# Shaping a nanobody against a DUF2171 domain

The nanobody covers a largely hydrophobic surface of strands and adjoining loops, edged with charged side chains and exposed backbone. This surface belongs to the target, a DUF2171 domain-containing protein from Parahaliea, and the sequence used may represent just one domain of it.

Target sequence: MSKLEVSLDHARLVIGLQGQQLGLARTAELDPDTGVVVQLNLETRWQRIAIPWRRVTFLPERDVFQLTRSGGNGRPYSP

Starting nanobody: EVQLVESGGGLVQPGGSLRLSCAASGSISGFVLMAWYRQAPGKGRELVAGITRDGTLYYADSVKGRFTISRDNAKNTLYLQMNSLRPEDTAVYYCAFLRFDRGTLSVRRYWGQGTLVTVSS

The two are predicted to dock like this:
């Protein structure tokens, strides 16, 4: 699966499970064949961390990403 | 919301050139990826070239050095200059524009209707 790095329309805060500020997301990785986002790139003070898209959710009222607890039944995403 | 219309396809001999255009019905500055795809008969659609909002360029290996993607934001138009054309470049070419939906951040993709390029001696 090829990935293509794309910029978000603006930087967004990424918060942890407890609401703690983790850093900013400015870019994501996209599968251009399907149009699916596969990865969010988290920038912290020290490093850039790839977060699988399944491990974040978007909170539109706060305009932030939040890490999620995934894999509740042993199959991470079963729509 | 945005409509895309491709033009510039046609019949050309091997080694020839064509320039494809994709006119958008509105501003293209908000899209995160603007790209050309192609689909040959009996095959899947493949990404040929793309330009990100930031100006980063992508080319499939099969077209590097022969094709050039560009855009004109004032005219809301995406271009593909195709040089040194080969019979295997024969396909319907589609432009596609991608952006994040503001409410859900899912990706929305908009397609044109396609323009046929035939490379034959």
């Amino acid at each position: 699966m090829s990935k293509l790095e794309v910029s978000l329309d603006h930087a967004r805060l990424v918060i942890g499970l407890q609401g703690q500020q983790l850093g900013l997301a400015r870019t994501a990785e996209l599968d251009p064949d399907t149009g699916v986002v596969v990865q969010l790139n988290l920038e912290t003070r020290w490093q850039r961390i790839a977060i699988p898209w399944r491990r974040v959710t978007f909170l539109p009222e706060r305009d932030v990403f939040q890490l999620t607890r995934s894999g509740g039944n042993g199959r991470p995403y079963s729509p | 919301e945005v409509q895309l219309v491709e033009s510039g396809g046609g019949l050309v001999q091997p080694g020839g050139s064509l320039r494809l255009s994709c006119a958008a019905s509105g501003s293209i500055s908000g899209f995160v990826l603007m790209a050309w795809y192609r689909q040959a008969p009996g095959k899947g659609r493949e990404l040929v070239a793309g330009i990100t909002r930031d100006g980063t360029l992508y080319y499939a290996d099969s077209v590097k050095g022969r094709f050039t993607i560009s855009r004109d934001n004032a005219k809301n138009t995406l271009y593909l200059q195709m040089n040194s054309l080969r019979p295997e470049d024969t396909a319907v070419y589609y432009c596609a524009f991608l952006r994040f939906d503001r409410g859900t951040l899912s990706v929305r993709r908009y397609w044109g209707q396609g323009t046929l390029v035939t490379v034959s001696s």

Every structure and every effect on binding described here comes from calculation, and none from experiment. Residues are numbered sequentially along each chain, without an antibody numbering scheme.

At the start, the binder's CDR1 and CDR2 loops lie along the target's N-terminal segment, from Leu4 to Leu8. Framework residues Tyr37 and Leu47 meet target Pro32, while CDR3 spreads over a patch that includes target Arg12, Leu30, Val37, Phe58 and Phe65. Each design makes one or more swaps in the binder and is compared with the parent sequence, meaning the best design up to that point.

1. Leu105 to Gly, in CDR3, is predicted to be beneficial. The leucine rests against target Arg12, Phe58 and Phe65, whereas glycine only grazes target Trp53 and Phe58. The binder shifts: its Phe100 leaves target Val6 and Leu8 for Arg12, and its Arg53 trades a hydrogen bond to the target Leu8 backbone for contact with Ser7 and Asp9. Removing a side chain may let the loop settle better as a whole. This design becomes the parent sequence.

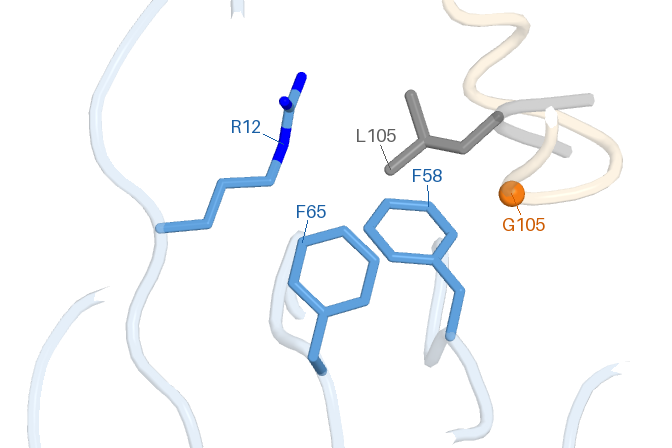
Leu105 to Gly beside target Arg12, Phe58 and Phe65, with the old side chain in gray, the new residue in orange and target residues in blue. Throughout, dashed lines are the polar contacts of just the one model drawn; the text counts only contacts that most of the models share.

2. Thr52 to Ser and Arg53 to Tyr in CDR2, with Thr104 to Ser and Ser106 to Gly in CDR3, are together computed to be unfavorable. Ser52 meets target Val6, and Tyr53 keeps target Asp9 but not Ser7. The binder moves, losing the hydrogen bond from its Tyr37 to the target Pro32 backbone. No single swap can be blamed from this design, and none is kept.

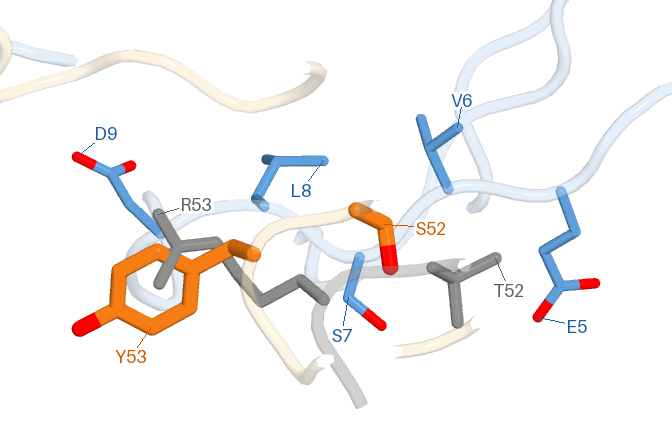
Arg53 to Tyr and Thr52 to Ser along the target segment from Glu5 to Asp9.

3. With Thr52 to His, the modelled interface deteriorates sharply. Threonine lightly brushes target Glu5 and Val6, but with histidine the binder cannot be placed reliably. The ring may be too large for a site so close to the target strand. Thr52 stays.

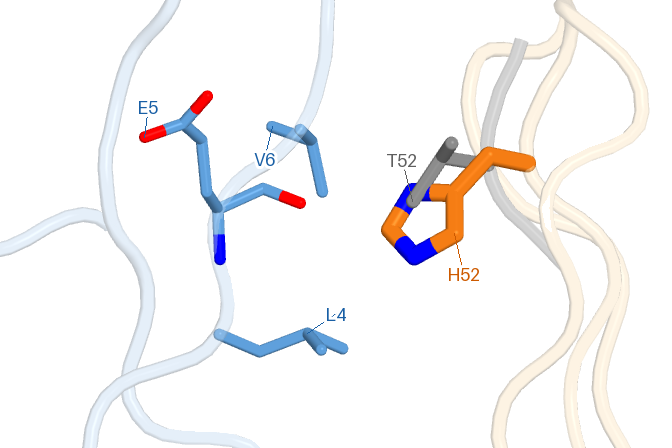
Thr52 to His, with target Leu4, Glu5 and Val6.

4. Gly105 to Asn is strongly disfavored by the calculation. Asparagine makes fuller contact than glycine, lying against target Trp53, Phe58 and Phe65, but the binder shifts and its Phe100 exchanges target Arg12 and Phe58 for Leu8 and Val37. A side chain at 105 seems to compete with Phe100 for the aromatic patch, where a polar amide would be a poor substitute. Glycine is retained.

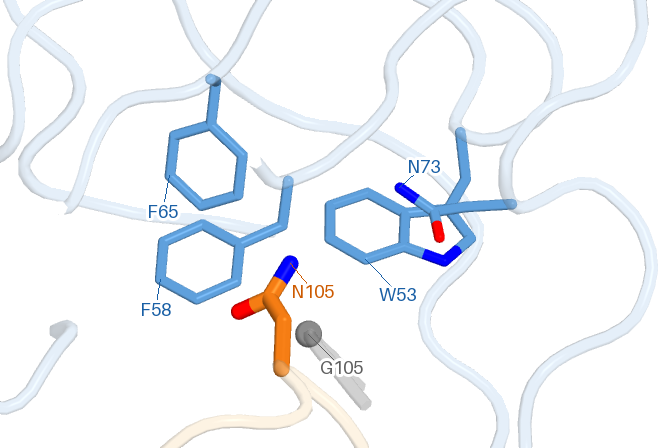
Gly105 to Asn near target Trp53, Phe58 and Phe65.

5. Val32 to Leu, in CDR1, gives a better predicted binder. Both side chains contact target Val6 and Leu8, and the longer leucine plausibly fills this hydrophobic space more snugly. Elsewhere, binder Arg102 gains contact with target Phe58 and a hydrogen bond to the Pro60 backbone, while CDR2 gives up some contact with target Leu4 and Ser7. Leu32 joins the parent sequence.

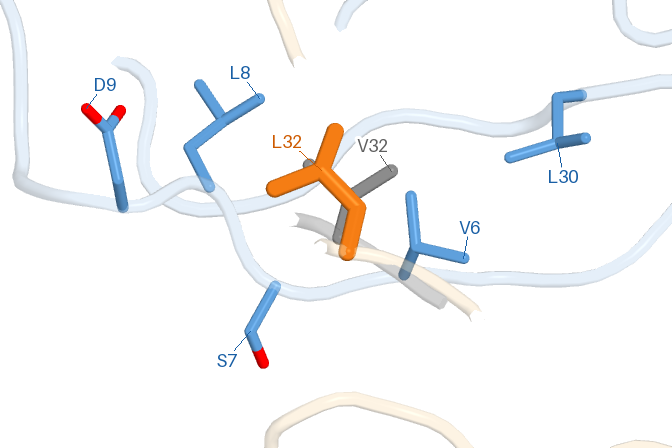
Val32 to Leu among target Val6, Leu8 and Leu30.

6. Arg109 to Ser, in CDR3, is predicted to be deleterious. Arginine lies against target Thr34 and hydrogen bonds to the backbone of Asp33 and Thr34. Serine makes no lasting contact, presumably because it is too short to reach this loop. The swap is dropped.

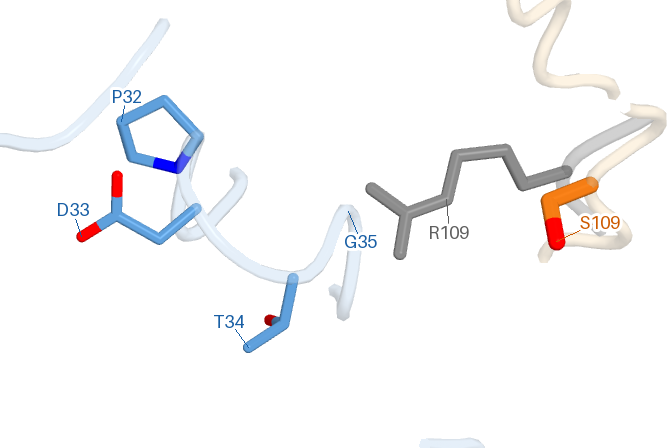
Arg109 to Ser beside the target loop from Pro32 to Gly35.

7. Arg109 to Asn is computed to be highly unfavorable. Asparagine only skims target Thr34, Gly35 and Pro79, without the arginine's backbone hydrogen bonds, and binder Arg102 loses its packing against target Asp63. An amide can donate hydrogen bonds too, so length or positive charge probably matters here. Arg109 remains.

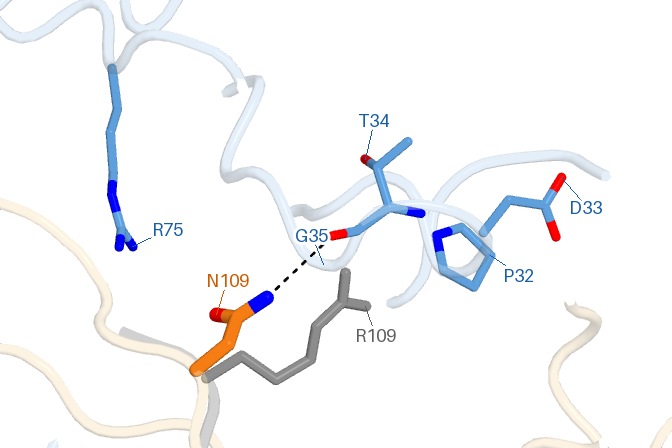
Arg109 to Asn, with target Pro32, Asp33, Thr34 and Gly35.

8. Thr52 to Val yields a much poorer predicted binder. In the current parent sequence, threonine contacts target Leu4. Valine keeps that contact and adds target Val6, while binder Arg102 loses packing against target Asp63. Because valine and threonine are nearly the same shape, the hydroxyl appears to matter, although no modelled hydrogen bond to the target explains why. Threonine is kept.

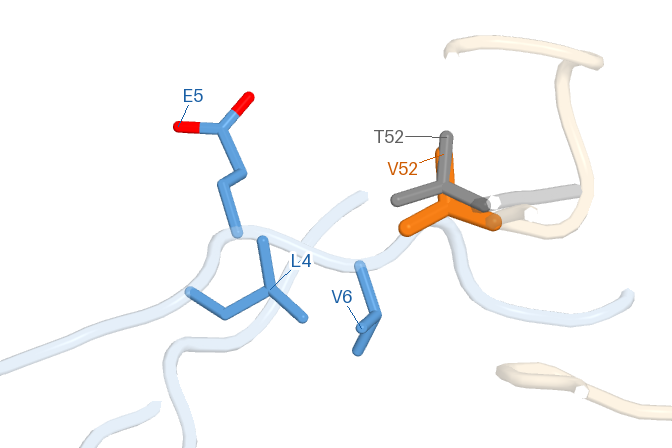
Thr52 to Val next to target Leu4, Glu5 and Val6.

9. Arg53 to Tyr, now on its own, is disfavored by the calculation. Tyrosine preserves the contact with target Asp9 and adds Ser7, and neighboring CDR2 residues also gain contacts. Losing a positive charge beside the target's aspartate may outweigh this extra packing. The parent sequence is unchanged.

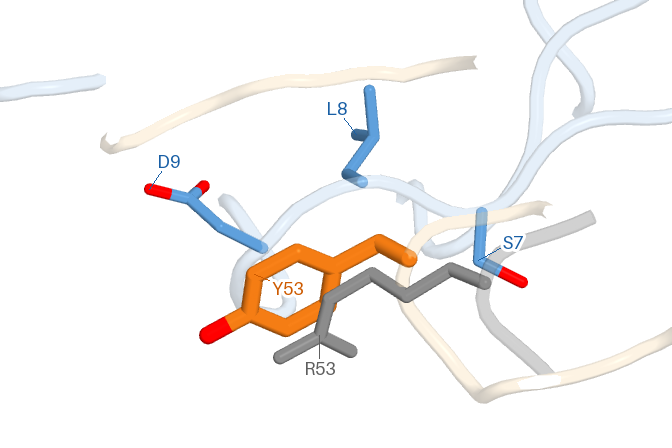
Arg53 to Tyr facing target Ser7, Leu8 and Asp9.

10. When Thr52 to Ser is made alone, the modelled interface deteriorates. Serine gives up the packing against target Leu4 and only brushes Glu5 and Val6, even as binder Asp54 and Tyr58 gain contacts. Taken with the histidine and valine designs, this suggests that the site suits a compact residue with both a hydroxyl and a methyl group. Thr52 again stays.

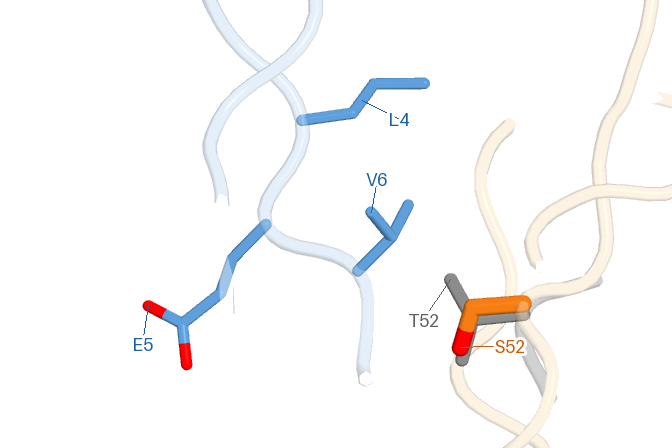
Thr52 to Ser alongside target Leu4, Glu5 and Val6.

11. Leu33 to Val in CDR1, combined with Phe100 to Ile, Arg102 to Ile and Arg109 to Tyr in CDR3, is predicted to be severely deleterious. In the parent sequence, Leu33 contacts target Leu4, Phe100 covers target Arg12, Phe58 and Phe65, Arg102 forms a salt bridge with target Asp63, and Arg109 bonds to the target backbone. With all four replaced, no dependable binding arrangement emerges. Their separate costs are unknown, and the design is discarded.

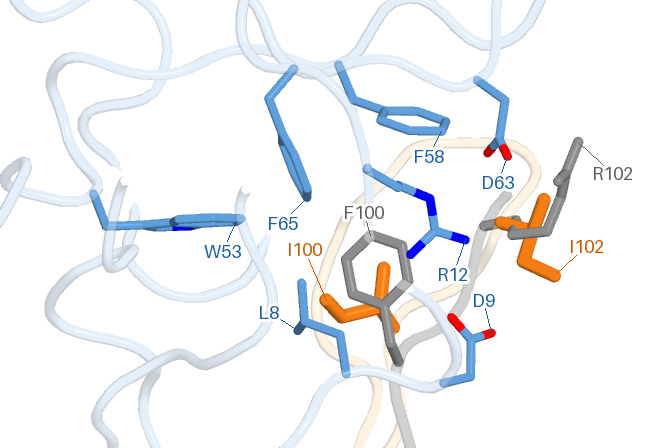
Arg102 to Ile and Phe100 to Ile, with target Arg12, Phe58, Asp63 and Phe65.

12. The calculation strongly disfavors Gly105 to Asp. Glycine sits at the edge of target Trp53 and Phe58, whereas aspartate leaves the binder's placement uncertain. Added bulk would account for this, as for leucine and asparagine, and burying a charge beside aromatic rings could add to the cost. Gly105 is retained.

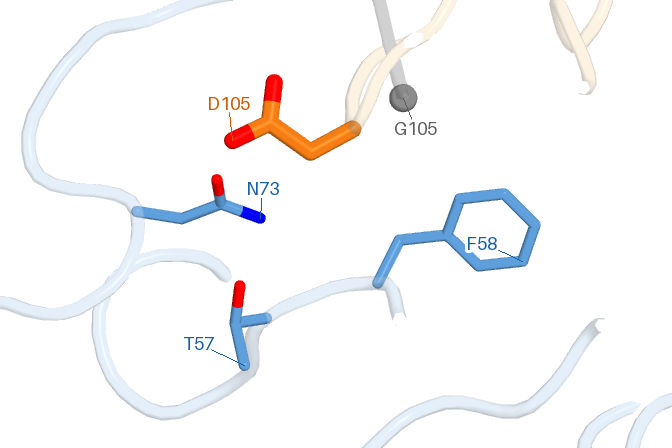
Gly105 to Asp near target Thr57, Phe58 and Asn73.

13. With Tyr58 to Leu, in CDR2, the modelled interface improves. The tyrosine has no consistent target contact in the parent sequence, while leucine nestles against target Leu4 and Pro32. Binder Leu33 now reaches that proline too. A branched aliphatic side chain seems to fit this nonpolar spot better than a long, flat phenol. Leu58 is carried forward.

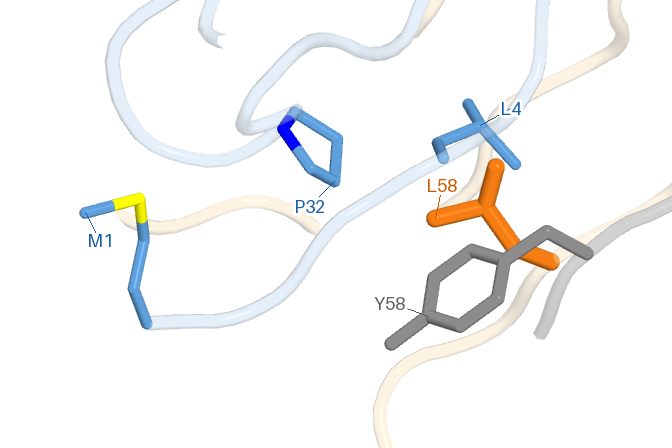
Tyr58 to Leu, with target Met1, Leu4 and Pro32.

14. Leu32 to Ile, Arg53 to His, Arg102 to Tyr and Gly105 to Tyr, spread over all three CDRs, make a far poorer predicted binder. The complex is too uncertain for new contacts to be read. The swaps remove the arginines facing target Asp9 and Asp63, reshape the side chain beside target Val6 and Leu8, and put a large ring at binder position 105. Any of these could contribute, and none is adopted.

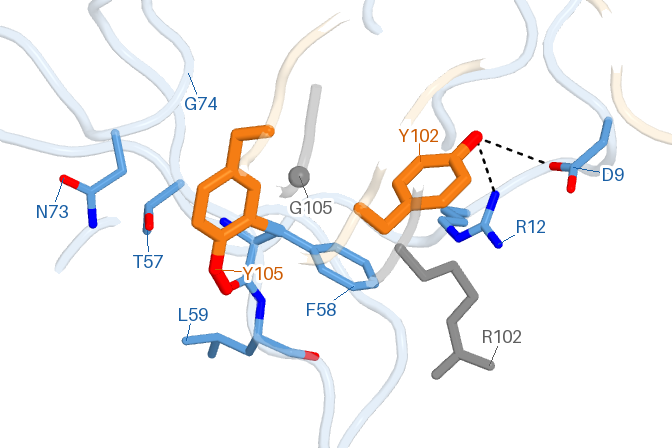
Arg102 to Tyr and Gly105 to Tyr among target Asp9, Arg12, Thr57 and Phe58.

15. Ser106 to Gly, in CDR3, is computed to be unfavorable. Either residue makes only glancing contact with target Trp53, so the contacts do not explain the result. A second glycine directly after Gly105 might leave the loop too flexible. Serine stays.

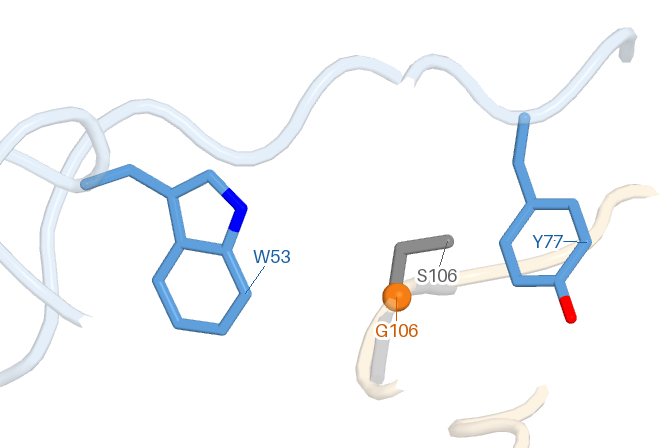
Ser106 to Gly near target Trp53 and Tyr77.

16. Phe31 to Ile in CDR1, with Leu98 to Asp, Asp101 to Leu and Gly103 to Arg in CDR3, is favored by the calculation. Positions 31 and 101 have no stable target contact before or after. Asp98 keeps target Leu30 but loses Gly35, and Arg103 just reaches target Pro60. Binder Arg109 gains a hydrogen bond to the target Pro32 backbone, while binder Arg53, Asp54 and Arg102 lose hydrogen bonds. These mixed changes offer no clear explanation, and no swap can be credited alone. All four enter the parent sequence.

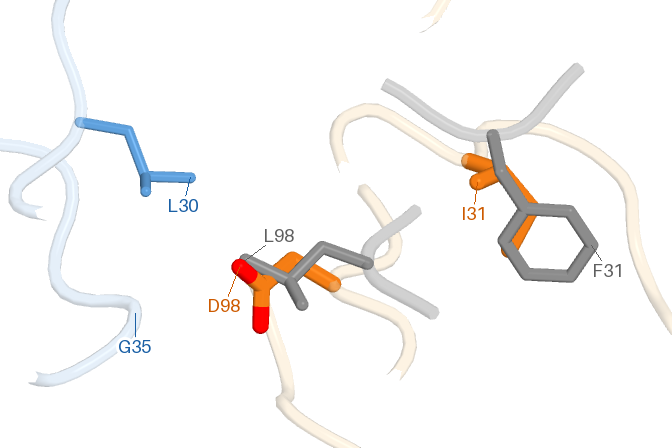
Leu98 to Asp and Phe31 to Ile, with target Leu30 and Gly35.

17. Phe100 to Glu, in CDR3, is predicted to be strongly deleterious. Glutamate forms a salt bridge with target Arg12, but gives up the ring's packing against target Arg12, Phe58 and Phe65. The new charge pair apparently cannot repay the loss of aromatic contact, even with another salt bridge appearing between binder Arg53 and target Asp9. Phe100 is kept.

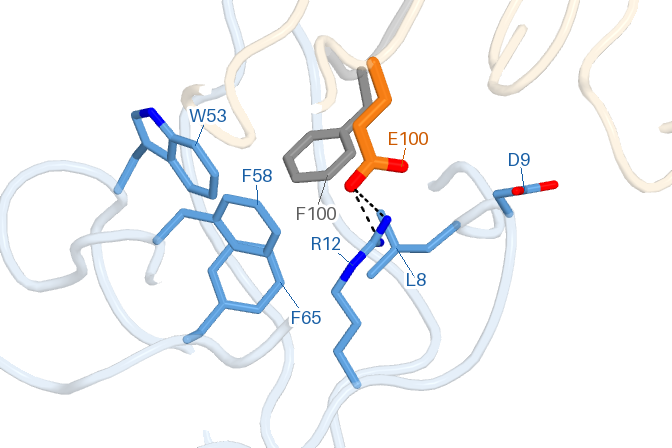
Phe100 to Glu beside target Arg12, Trp53, Phe58 and Phe65.

18. Thr104 to Ser, in CDR3, is predicted to be neutral. Threonine has only marginal contact with target Phe58 and serine has none that persists, so the methyl group probably contributes little. The parent sequence stands.

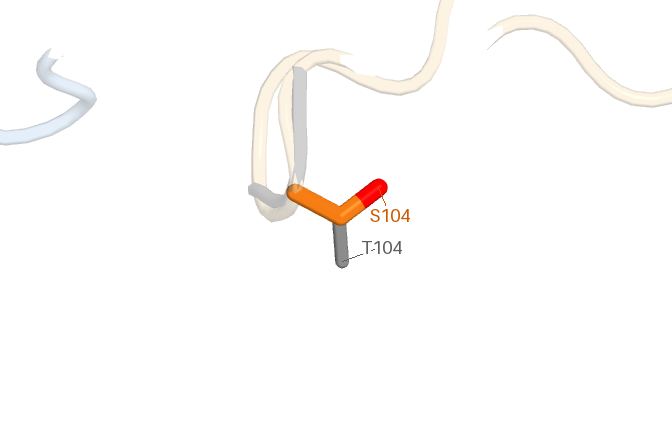
Thr104 to Ser, with no target residue near enough to be drawn.

The best overall is design 16, a far better predicted binder than the starting nanobody, with a confidently modelled interface. It carries Leu105 to Gly, Val32 to Leu and Tyr58 to Leu, along with the jointly introduced Phe31 to Ile, Leu98 to Asp, Asp101 to Leu and Gly103 to Arg.

Final nanobody: EVQLVESGGGLVQPGGSLRLSCAASGSISGILLMAWYRQAPGKGRELVAGITRDGTLLYADSVKGRFTISRDNAKNTLYLQMNSLRPEDTAVYYCAFDRFLRRTGSVRRYWGQGTLVTVSS

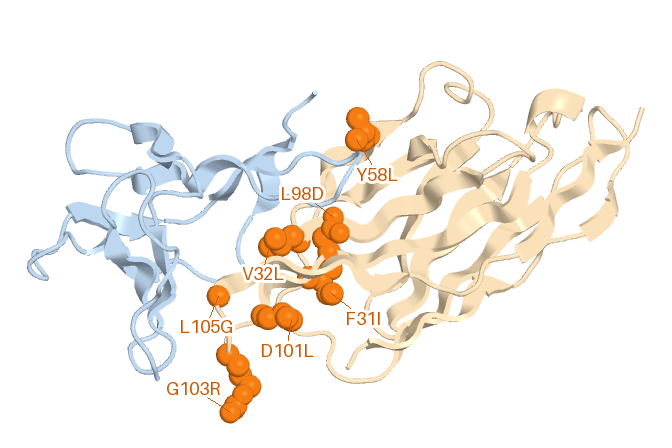
The whole final complex, with the target in pale blue, the binder in pale orange and side chains that differ from the start as orange spheres.

Against this target, the predictions favor well-fitted hydrophobic side chains flanked by arginines. Binder position 100 suits an aromatic ring against target Arg12, Phe58 and Phe65. Leucine at binder position 32 covers target Val6 and Leu8, and leucines at 33 and 58 cover target Leu4 and Pro32, with framework Tyr37 and Leu47 also meeting that proline. Around them, binder Arg53 faces target Asp9, and binder Arg109 reaches the backbone of target Pro32 and Asp33. Binder Arg102 pairs with target Asp63, although no design tests it alone.

Among the binder's small residues, the predictions favor glycine at 105, threonine at 52 and serine over glycine at 106. They argue against adding a side chain at 105, shortening Arg109, or trading the ring of Phe100 for a salt bridge. Extra contacts alone are a poor guide on this surface, since several swaps that add them lower the predicted binding.